# Reading a nanobody interface on EthD, substitution by substitution

The target is the ethyl tert-butyl ether degradation protein EthD from Sphingomonadaceae, or possibly one domain of it: MLKIVVLMKKKAGMSRADFIDHYENVHSVLGRKYLGHLFLNYVRNYPQGPMLPGGAGESSTPYDCITEIWLRDEAALNEMRAIIARPDVSAVLKADEQLFQDKAESHFLIVEEHRDG

The binder is a nanobody that starts from this sequence: QVQLQESGGGLVQPGGSLRLSCIASGRTSDILMTGWFRQVPGKERTFVSGILYFDDFTYYVNSVKGRFTISRDRAKNTVYLQMNSLKPEDTAVYYCAAIDSEDGALYWGQGTQVTVSS

Co-folded model of the target and the binder:
Amino acid sequence: MLKIVVLMKKKAGMSRADFIDHYENVHSVLGRKYLGHLFLNYVRNYPQGPMLPGGAGESSTPYDCITEIWLRDEAALNEMRAIIARPDVSAVLKADEQLFQDKAESHFLIVEEHRDG
Amino acid sequence: QVQLQESGGGLVQPGGSLRLSCIASGRTSDILMTGWFRQVPGKERTFVSGILYFDDFTYYVNSVKGRFTISRDRAKNTVYLQMNSLKPEDTAVYYCAAIDSEDGALYWGQGTQVTVSS
């Protein structure tokens, strides 16, 4: 099982509500359309504020969403890369990304997951 | 290489309906998707709805779901936006945009004004 984490910063000047709306109703819909058959799980986490006292409503991270994607194996990851590399898919996804995220401040990471148990 | 022309805007009362049209000309066989955007003065254009040409898959921002329907007439190279239950906050200039497979760039129409007011 492989895990991808996206650390995503919203586009400058975009409200949090508009960012969530676009990701939930547009970008994730397109993502599931092209790639959903590869996803074991697809979770978007929108930070609500720090866990510890002193800062109600203020985020402790520069990121506006932490996205988690689980893939079965390396073959699924390679297929995901191949689909994203298709010019027709890439054109649609890149155009949509520019509408709601700051790509330069966002990071798409393959992670080594360590679990208890 | 792709030219887009919007029409169908106008003045309508709250609760009313309009249908916008986006007619494509030029290299229309390479269009991957057409979308509708809207712009209020002093703000950036925001996405409203899109349709993928491969299988006519449609998608919408939350504020217009259930009220707006995007559709396509392949024979006329036209994409429509049917806008029902219009609200004052839908007042904007509406633009259509298309993505071309050759370069992946967005091609824009000129815009059509929609005004929802009593």
């Amino acid at each position: 099982m492989l895990k991808i984490v996206v650390l995503m910063k919203k586009k400058a000047g975009m409200s949090r509500a508009d960012f969530i709306d676009h990701y939930e109703n547009v970008h994730s819909v397109l993502g599931r359309k092209y790639l959903g058959h590869l996803f074991l799980n697809y979770v978007r986490n929108y930070p609500q504020g720090p866990m510890l006292p002193g800062g109600a409503g203020e985020s402790s991270t520069p990121y506006d969403c932490i996205t988690e994607i689980w893939l079965r194996d390396e073959a699924a990851l390679n297929e995901m890369r191949a689909i994203i590399a298709r010019p027709d898919v890439s054109a649609v996804l890149k155009a949509d990304e520019q509408l709601f995220q700051d790509k330069a401040e966002s990071h798409f990471l393959i992670v080594e997951e360590h679990r208890d148990g | 290489q792709v030219q887009l022309q919007e029409s169908g805007g106008g003045l309508v009362q709250p609760g009313g309906s309009l249908r916008l049209s986006c007619i494509a000309s030029g290299r229309t066989s390479d269009i991957l998707m057409t979308g509708w955007f809207r712009q209020v003065p002093g703000k950036e254009r925001t996405f409203v709805s899109g349709i993928l040409y491969f299988d006519d898959f449609t998608y919408y921002v939350n504020s217009v779901k259930g009220r707006f329907t995007i559709s396509r007439d392949r024979a006329k190279n036209t994409v429509y936006l049917q806008m029902n239950s219009l609200k004052p906050e839908d007042t904007a200039v509406y633009y259509c945009a298309a993505i071309d497979s050759e370069d992946g760039a967005l091609y824009w129409g000129q815009g059509t004004q929609v005004t929802v007011s009593s």

The site is mostly helical. One target stretch, from Asp21 to Tyr34, presents greasy Val26, Val29 and Leu30 next to charged Lys33. Another, from Arg86 to Leu99, includes Pro87, Asp88, Ala91, Val92 and Ala95. The nanobody's CDR2 lies mainly against the first, while CDR1 and CDR3 meet the second. Its framework joins in, with Phe37 and Phe47 against target Leu99 and Glu44 paired with target Lys11.

Every structure and verdict here is computed, and no experiment backs them. Residues are numbered sequentially along each chain, without an antibody numbering scheme. Each step modifies the running best, initially the starting design, and is judged against it.

## 1. p.Leu32Tyr/p.Asp55Glu/p.Ile99Phe

This trio is expected to reduce affinity sharply, and no reliable pose emerges. In the starting nanobody, Leu32 in CDR1 rests on target Asp88, Asp55 in CDR2 forms a salt bridge with target Lys33, and Ile99 in CDR3 covers target Ala91 and Ala95. Glutamate keeps the charge but adds length, and both rings add bulk. Crowding is plausible, though no single culprit can be named.

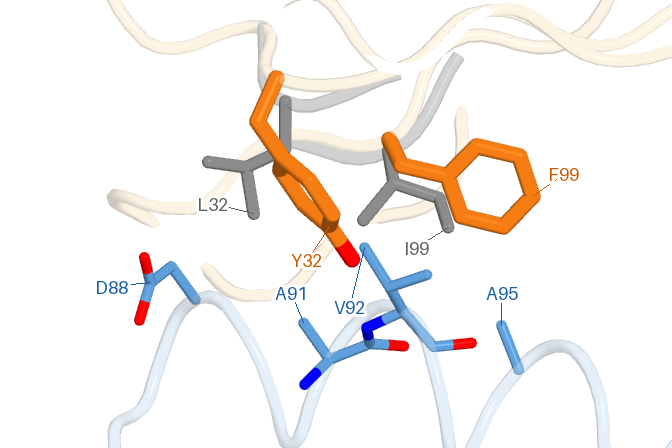
p.Leu32Tyr and p.Ile99Phe overlaid on the earlier pose near target Asp88, Ala91 and Ala95, with old side chains gray, new ones orange and target residues blue. Only one of the repeated predictions is pictured each time, with dashes for its possible hydrogen bonds; the text goes by what most predictions agree on, which may be fewer bonds.

## 2. p.Leu32Arg/p.Leu52Asn/p.Tyr59Met

Together these are predicted to diminish binding greatly. Binder Arg32 finds no stable partner, despite the acidic target Asp88 nearby. In CDR2, Leu52 lies against target Leu30, Lys33 and Val92; Asn52 keeps only Val92 and adds a hydrogen bond to target Tyr34. Binder Met59 preserves the tyrosine's contacts with target Val26 and Leu30.

Elsewhere, binder Phe54 gains target Asp88 and binder Ile99 loses target Ala91. The new hydrogen bond seems poor compensation for the nonpolar packing given up.

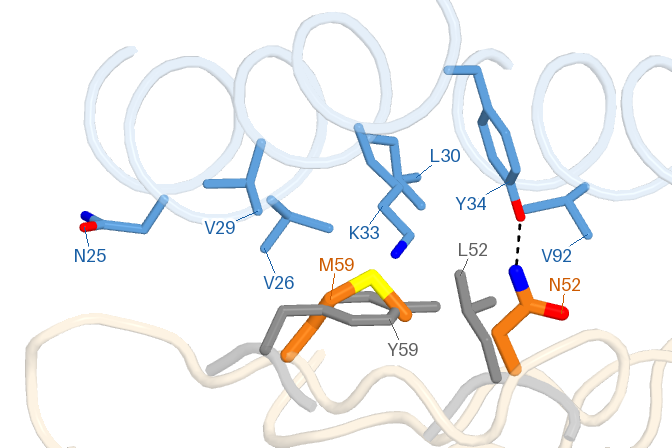
p.Leu52Asn and p.Tyr59Met beside target Val26, Leu30, Lys33, Tyr34 and Val92.

## 3. p.Leu32Ile/p.Phe57Glu

The pair is expected to hurt. Binder Ile32 keeps target Asp88 and also reaches Val92. In CDR2, Glu57 forms a salt bridge with target Lys33, replacing a ring that covers both that lysine and Val29.

The binder's neighboring contacts shift too: Tyr59 moves from target Val26 to Val29, Leu52 loses target Leu30, and Phe47 loses target Leu99, while Val61 picks up target Asp21. An exposed salt bridge may be worth less than this hydrophobic fit.

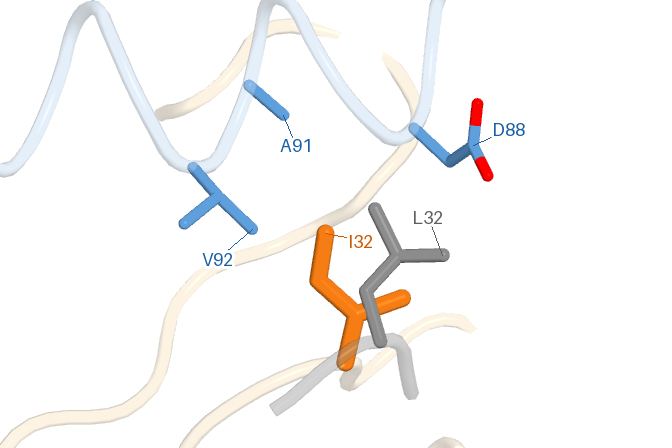
p.Leu32Ile near target Asp88, Ala91 and Val92.

## 4. p.Leu32Tyr/p.Gly104Asn

Predicted binding is essentially unchanged. Binder Tyr32 spreads over target Pro87, Asp88 and Ala91, and Asn104 in CDR3 settles on Ala91, which glycine only grazes. Binder Leu52 and Asn62 also gain target Tyr34 and Asn25, respectively.

The extra contacts bring no clear benefit, so the starting design remains the running best. Tyrosine can evidently fit at binder position 32, which suggests it is not the sole cause of step 1's result.

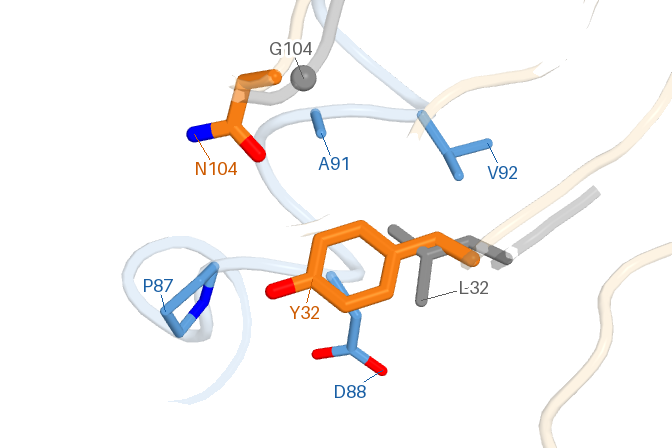
p.Leu32Tyr and p.Gly104Asn around target Pro87, Asp88 and Ala91.

## 5. p.Leu32Tyr/p.Leu52Asp

These two are expected to hurt badly, leaving the nanobody without a dependable placement. Since Tyr32 is tolerated in step 4, suspicion falls on binder Asp52. It puts a charge where leucine meets target Leu30 and Val92, and shedding water there is probably costly even with target Lys33 close by.

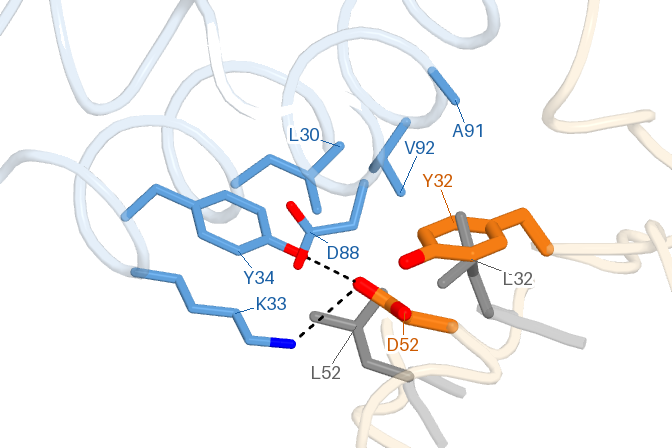
p.Leu52Asp and p.Leu32Tyr with target Leu30, Lys33, Asp88 and Val92.

## 6. p.Leu32Met/p.Asp55Asn/p.Gly104Thr

The combination is predicted to diminish binding severely, and its pose is uncertain. Binder Asn55 resembles aspartate in shape but lacks the charge that pairs with target Lys33. Binder Met32 puts a more flexible chain by target Asp88, and Thr104 a branched one by target Ala91. Losing the salt bridge may matter, but the three effects cannot be separated.

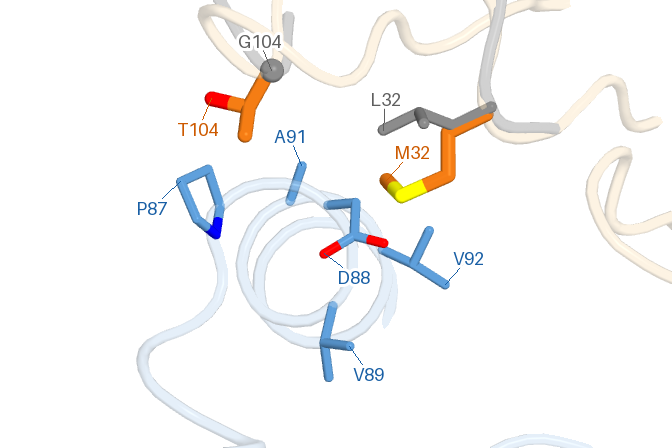
p.Leu32Met and p.Gly104Thr superimposed on the earlier pose, near target Pro87, Asp88 and Ala91.

## 7. p.Leu32Asn/p.Leu52Phe/p.Gly104Ser

A steep drop in affinity is expected, with no trustworthy model of the complex. Binder Phe52 stays hydrophobic, but its rigid ring may not suit the space leucine fills between target Leu30 and Val92. The binder also becomes more polar at position 32, by target Asp88, and at 104, by target Ala91, so shape is only one possible explanation.

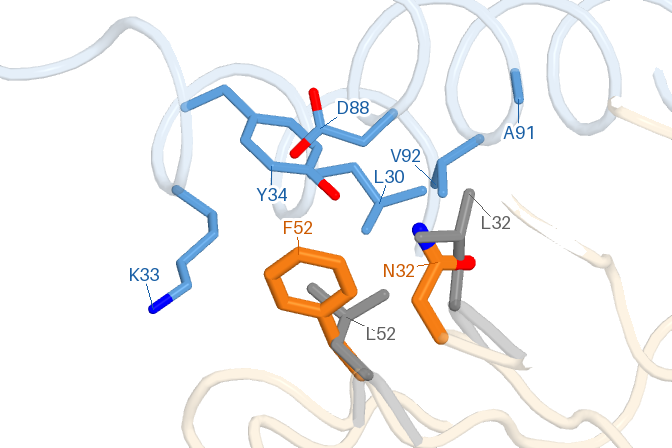
p.Leu52Phe and p.Leu32Asn placed on the earlier pose, with target Leu30, Lys33, Asp88 and Val92.

## 8. p.Phe57Leu/p.Tyr59Arg

This pair is expected to reduce affinity greatly, and the nanobody cannot be placed with confidence. Binder Phe57 and Tyr59 together cover target Val26, Val29, Leu30 and Lys33. Leucine offers less surface than a ring, and arginine brings positive charge to a greasy patch near a lysine. Either could undermine the fit.

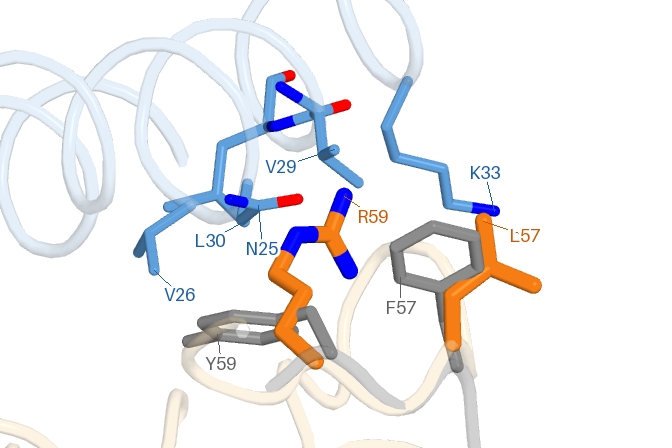
p.Tyr59Arg and p.Phe57Leu laid over the earlier pose at target Val26, Val29, Leu30 and Lys33.

## 9. p.Leu52Phe/p.Asp55Thr/p.Tyr59Asp

These three CDR2 substitutions are expected to hurt considerably, and no convincing pose results. Binder Thr55 cannot form the salt bridge with target Lys33, Asp59 replaces the ring on target Val26 and Leu30 with a small charged group, and Phe52 adds bulk near target Val92. The loop probably loses both charge pairing and shape fit.

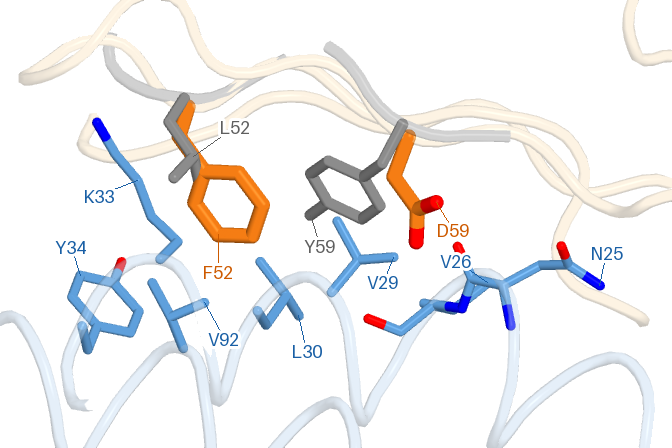
p.Leu52Phe and p.Tyr59Asp mapped onto the earlier pose, near target Val26, Leu30, Lys33 and Val92.

## 10. p.Leu32Ala/p.Gly104Gln

The pair is predicted to boost binding and becomes the running best. Binder Ala32 still touches target Asp88 despite its small size. Where glycine offers almost nothing, binder Gln104 lies against target Ala91 and hydrogen-bonds to Ser90 and the backbone of Pro87. Binder Ser101 also gains target Pro87, and the Leu52 and Asn62 contacts seen in step 4 return.

Glutamine is one carbon longer than asparagine, which may let it reach these polar partners. Alanine may also make room for CDR3, so the credit belongs to the pair.

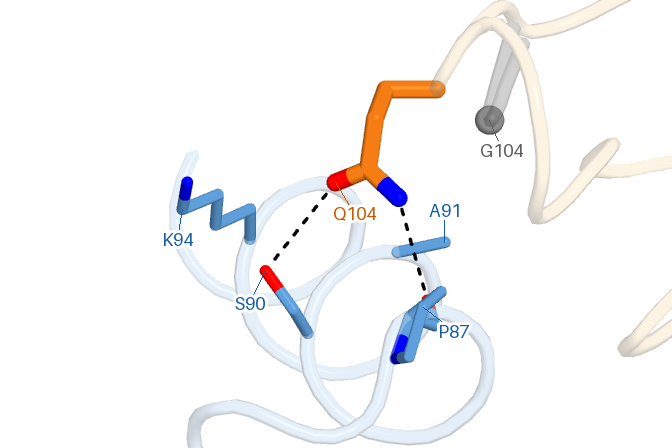
p.Gly104Gln beside target Pro87, Ser90, Ala91 and Lys94.

## 11. p.Ala32Ile/p.Phe57Met

Here the substitutions are expected to reduce affinity markedly. Binder Ile32 adds target Val92 to its Asp88 contact, but Met57 only brushes target Val29 and Lys33, which phenylalanine covers well. Binder Tyr59 gains Val29, while Leu52 loses target Leu30, Tyr34 and Val92.

As in step 3, introducing Ile32 while removing Phe57 loosens Leu52. The ring may brace CDR2, or the isoleucine may intrude at Val92.

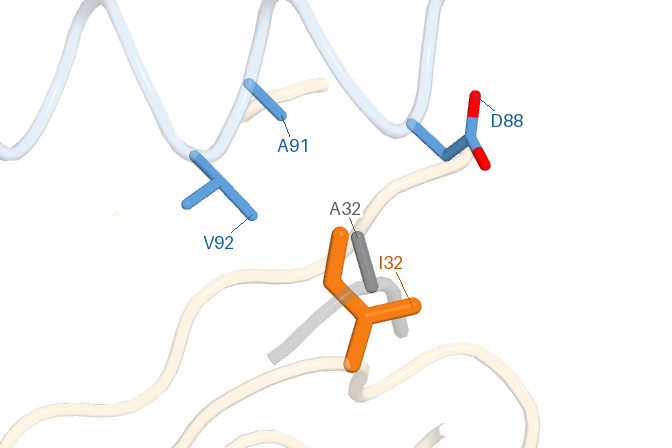
p.Ala32Ile next to target Asp88, Ala91 and Val92.

## 12. p.Leu52Val/p.Tyr59His/p.Ile99Glu

This set is predicted to diminish binding heavily, and the nanobody adopts a different pose. Binder Val52 meets target Ala85 instead of Leu30, Tyr34 and Val92. Binder His59 leaves target Val26 and Leu30 for Ala82, Ala85 and Arg86, hydrogen-bonding to the alanines' backbone. Binder Glu99 gives up target Ala95, lies along Pro87, Ser90 and Ala91, and forms a salt bridge with Lys94.

These new polar contacts apparently cannot replace the original hydrophobic seat.

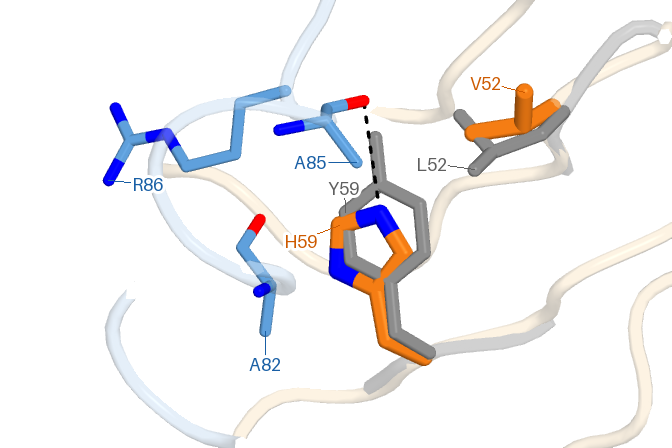
p.Tyr59His and p.Leu52Val near target Ala82, Ala85 and Arg86, with the old binder laid onto the new pose.

## 13. p.Leu52Lys/p.Tyr59Pro/p.Ile99Arg

The three are expected to hurt severely, with no credible pose. Binder Lys52 and Arg99 put long, positive side chains where hydrophobic ones meet target Leu30, Val92, Ala91 and Ala95. Binder Pro59 removes the ring from target Val26 and Leu30 and may distort its own strand. Any of these could account for the loss.

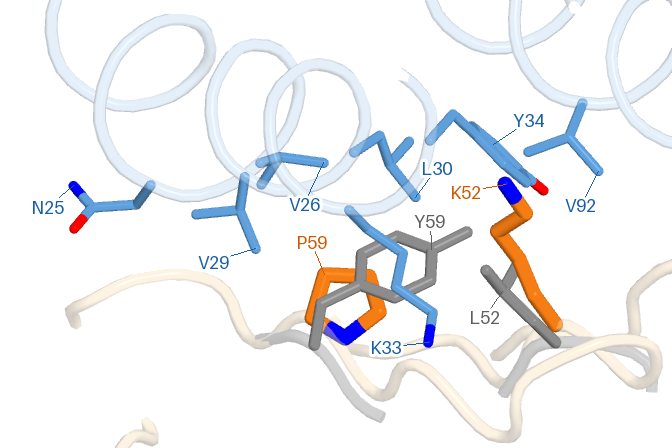
p.Leu52Lys and p.Tyr59Pro overlaid on the earlier pose, with target Val26, Leu30, Tyr34 and Val92.

## 14. p.Phe54Glu/p.Ile99Val/p.Leu106Thr

This trio is expected to enhance affinity, and it takes over as the running best. In CDR2, Phe54 hardly engages target Arg86 and Asp88, whereas Glu54 forms a salt bridge with Arg86, at the price of sitting near the like charge of Asp88. Binder Val99 keeps target Ala91 and Ala95 with a smaller side chain. In CDR3, Thr106 skims target Ala95, where leucine has no lasting contact.

The salt bridge is a plausible contributor, though it is not tested alone. Unlike Glu57 in step 3, this glutamate replaces a ring that does little packing.

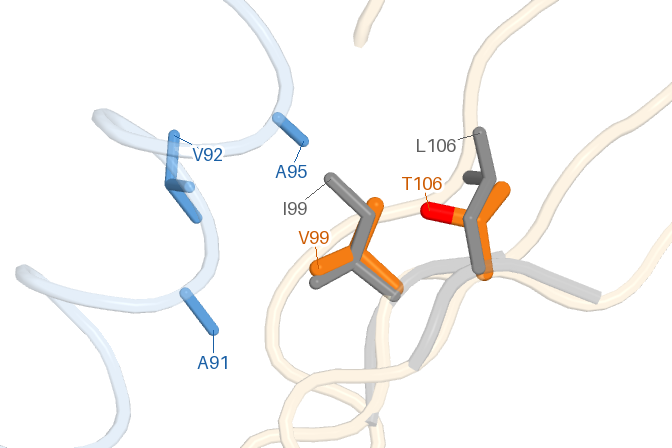
p.Ile99Val and p.Leu106Thr near target Ala91, Val92 and Ala95.

## 15. p.Leu52Lys/p.Phe57Asp

A large loss of binding is predicted, and the pose becomes unreliable. Binder Lys52 brings charge among target Leu30, Tyr34 and Val92, close to the like-charged Lys33. Binder Asp57 could in principle pair with that target lysine, but it cannot cover Val29 as a ring does. Both substitutions likely erode the hydrophobic center of the interface.

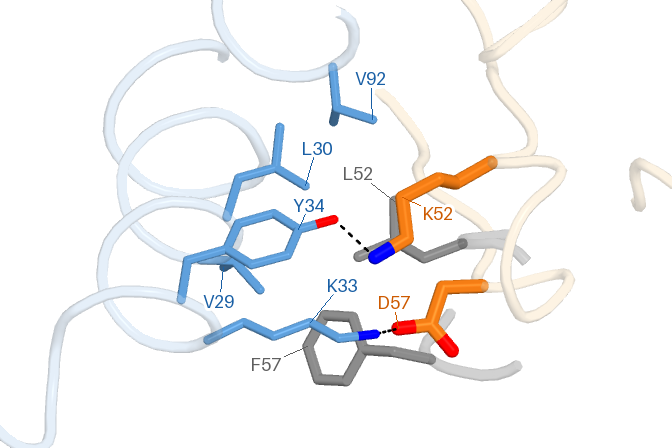
p.Leu52Lys and p.Phe57Asp with target Val29, Leu30, Lys33, Tyr34 and Val92.

## 16. p.Asp100Ser/p.Ala105Glu

These CDR3 substitutions are expected to leave affinity about where it is, and they are not carried forward. Binder residue 100 only grazes target Ala91 as either aspartate or serine, and residue 105 has no consistent partner in either form. Moving a negative charge between such peripheral positions seems to matter little.

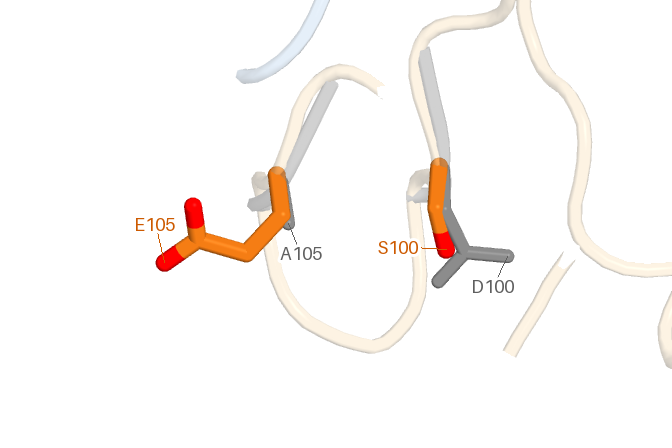
p.Asp100Ser and p.Ala105Glu, with no target residue near enough to draw.

## 17. p.Leu52Arg/p.Tyr59Gly

The pair is predicted to diminish binding drastically, without a well-defined pose. Binder Gly59 leaves no side chain to cover target Val26 and Leu30. Binder Arg52 puts a bulky charge where leucine nestles against target Leu30, Lys33, Tyr34 and Val92. Target Leu30 thus probably loses both of its nonpolar partners.

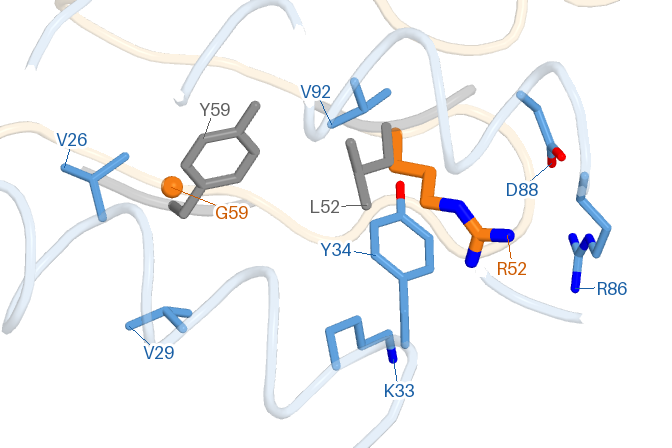
p.Leu52Arg and p.Tyr59Gly with target Val26, Val29, Lys33, Tyr34 and Val92.

## 18. p.Ala32Asn/p.Asp55Leu/p.Tyr59Asn

Together these are expected to reduce affinity substantially, and the placement is again in doubt. Binder Leu55 cannot supply a countercharge for target Lys33, while Asn59 offers target Val26 and Leu30 a small polar group instead of a ring. Binder Asn32 adds size and polarity by target Asp88. The CDR2 changes look the likelier cause, but neither is isolated.

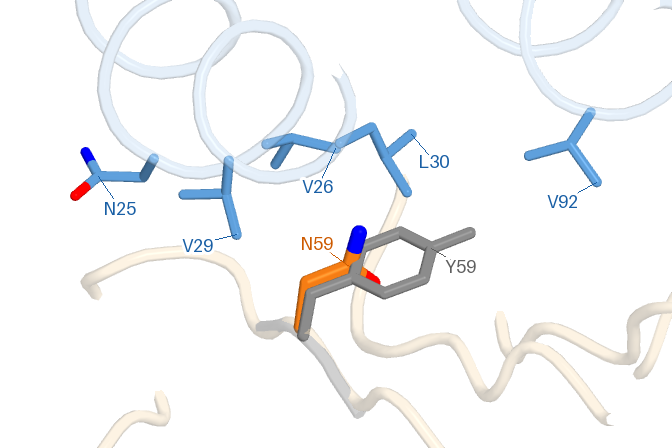
p.Tyr59Asn superimposed on the earlier pose beside target Val26, Val29 and Leu30.

## The resulting design

The overall best is the design from step 14, which carries p.Leu32Ala/p.Phe54Glu/p.Ile99Val/p.Gly104Gln/p.Leu106Thr. It is predicted to bind far better than the starting nanobody, and its interface is modelled with confidence.

Its sequence is: QVQLQESGGGLVQPGGSLRLSCIASGRTSDIAMTGWFRQVPGKERTFVSGILYEDDFTYYVNSVKGRFTISRDRAKNTVYLQMNSLKPEDTAVYYCAAVDSEDQATYWGQGTQVTVSS

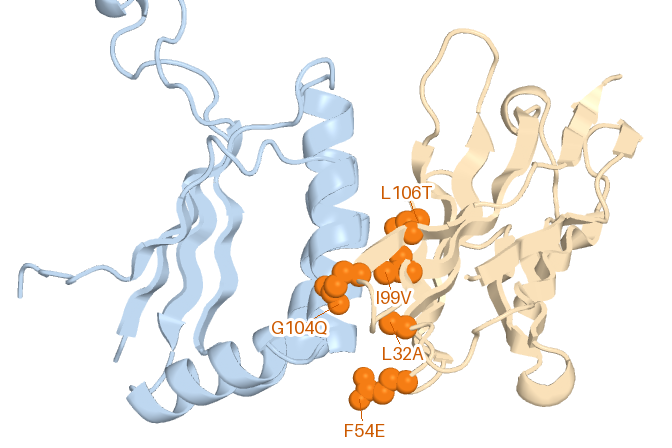
The whole final complex, with the target pale blue, the binder pale orange and the side chains that differ from the start as orange spheres.

## What EthD wants from a binder

The predictions favor an intact CDR2 core: binder Leu52 against target Leu30, Lys33, Tyr34 and Val92, aromatic Phe57 and Tyr59 over target Val26, Val29 and Leu30, and Asp55 paired with target Lys33. Every variant touching one of these four fares worse, although always with other substitutions alongside. The framework contacts, including binder Phe37 and Phe47 on target Leu99 and Glu44 with target Lys11, persist but are never varied.

The predicted gains come around that core, and they come in combinations. They favor a small alanine at binder position 32 with a glutamine at 104 that can hydrogen-bond to target Pro87 and Ser90. They also favor an acid at binder position 54 facing target Arg86, accompanied by a compact hydrophobic residue at 99 over target Ala91 and Ala95 and a threonine at 106. Binder positions 100 and 105 appear tolerant.

The models argue against charged or polar residues at binder position 52, loss of the rings at 57 and 59, replacement of Asp55, and bulk or charge at 99. On this surface, a new salt bridge or hydrogen bond looks worthwhile only when the existing hydrophobic packing survives.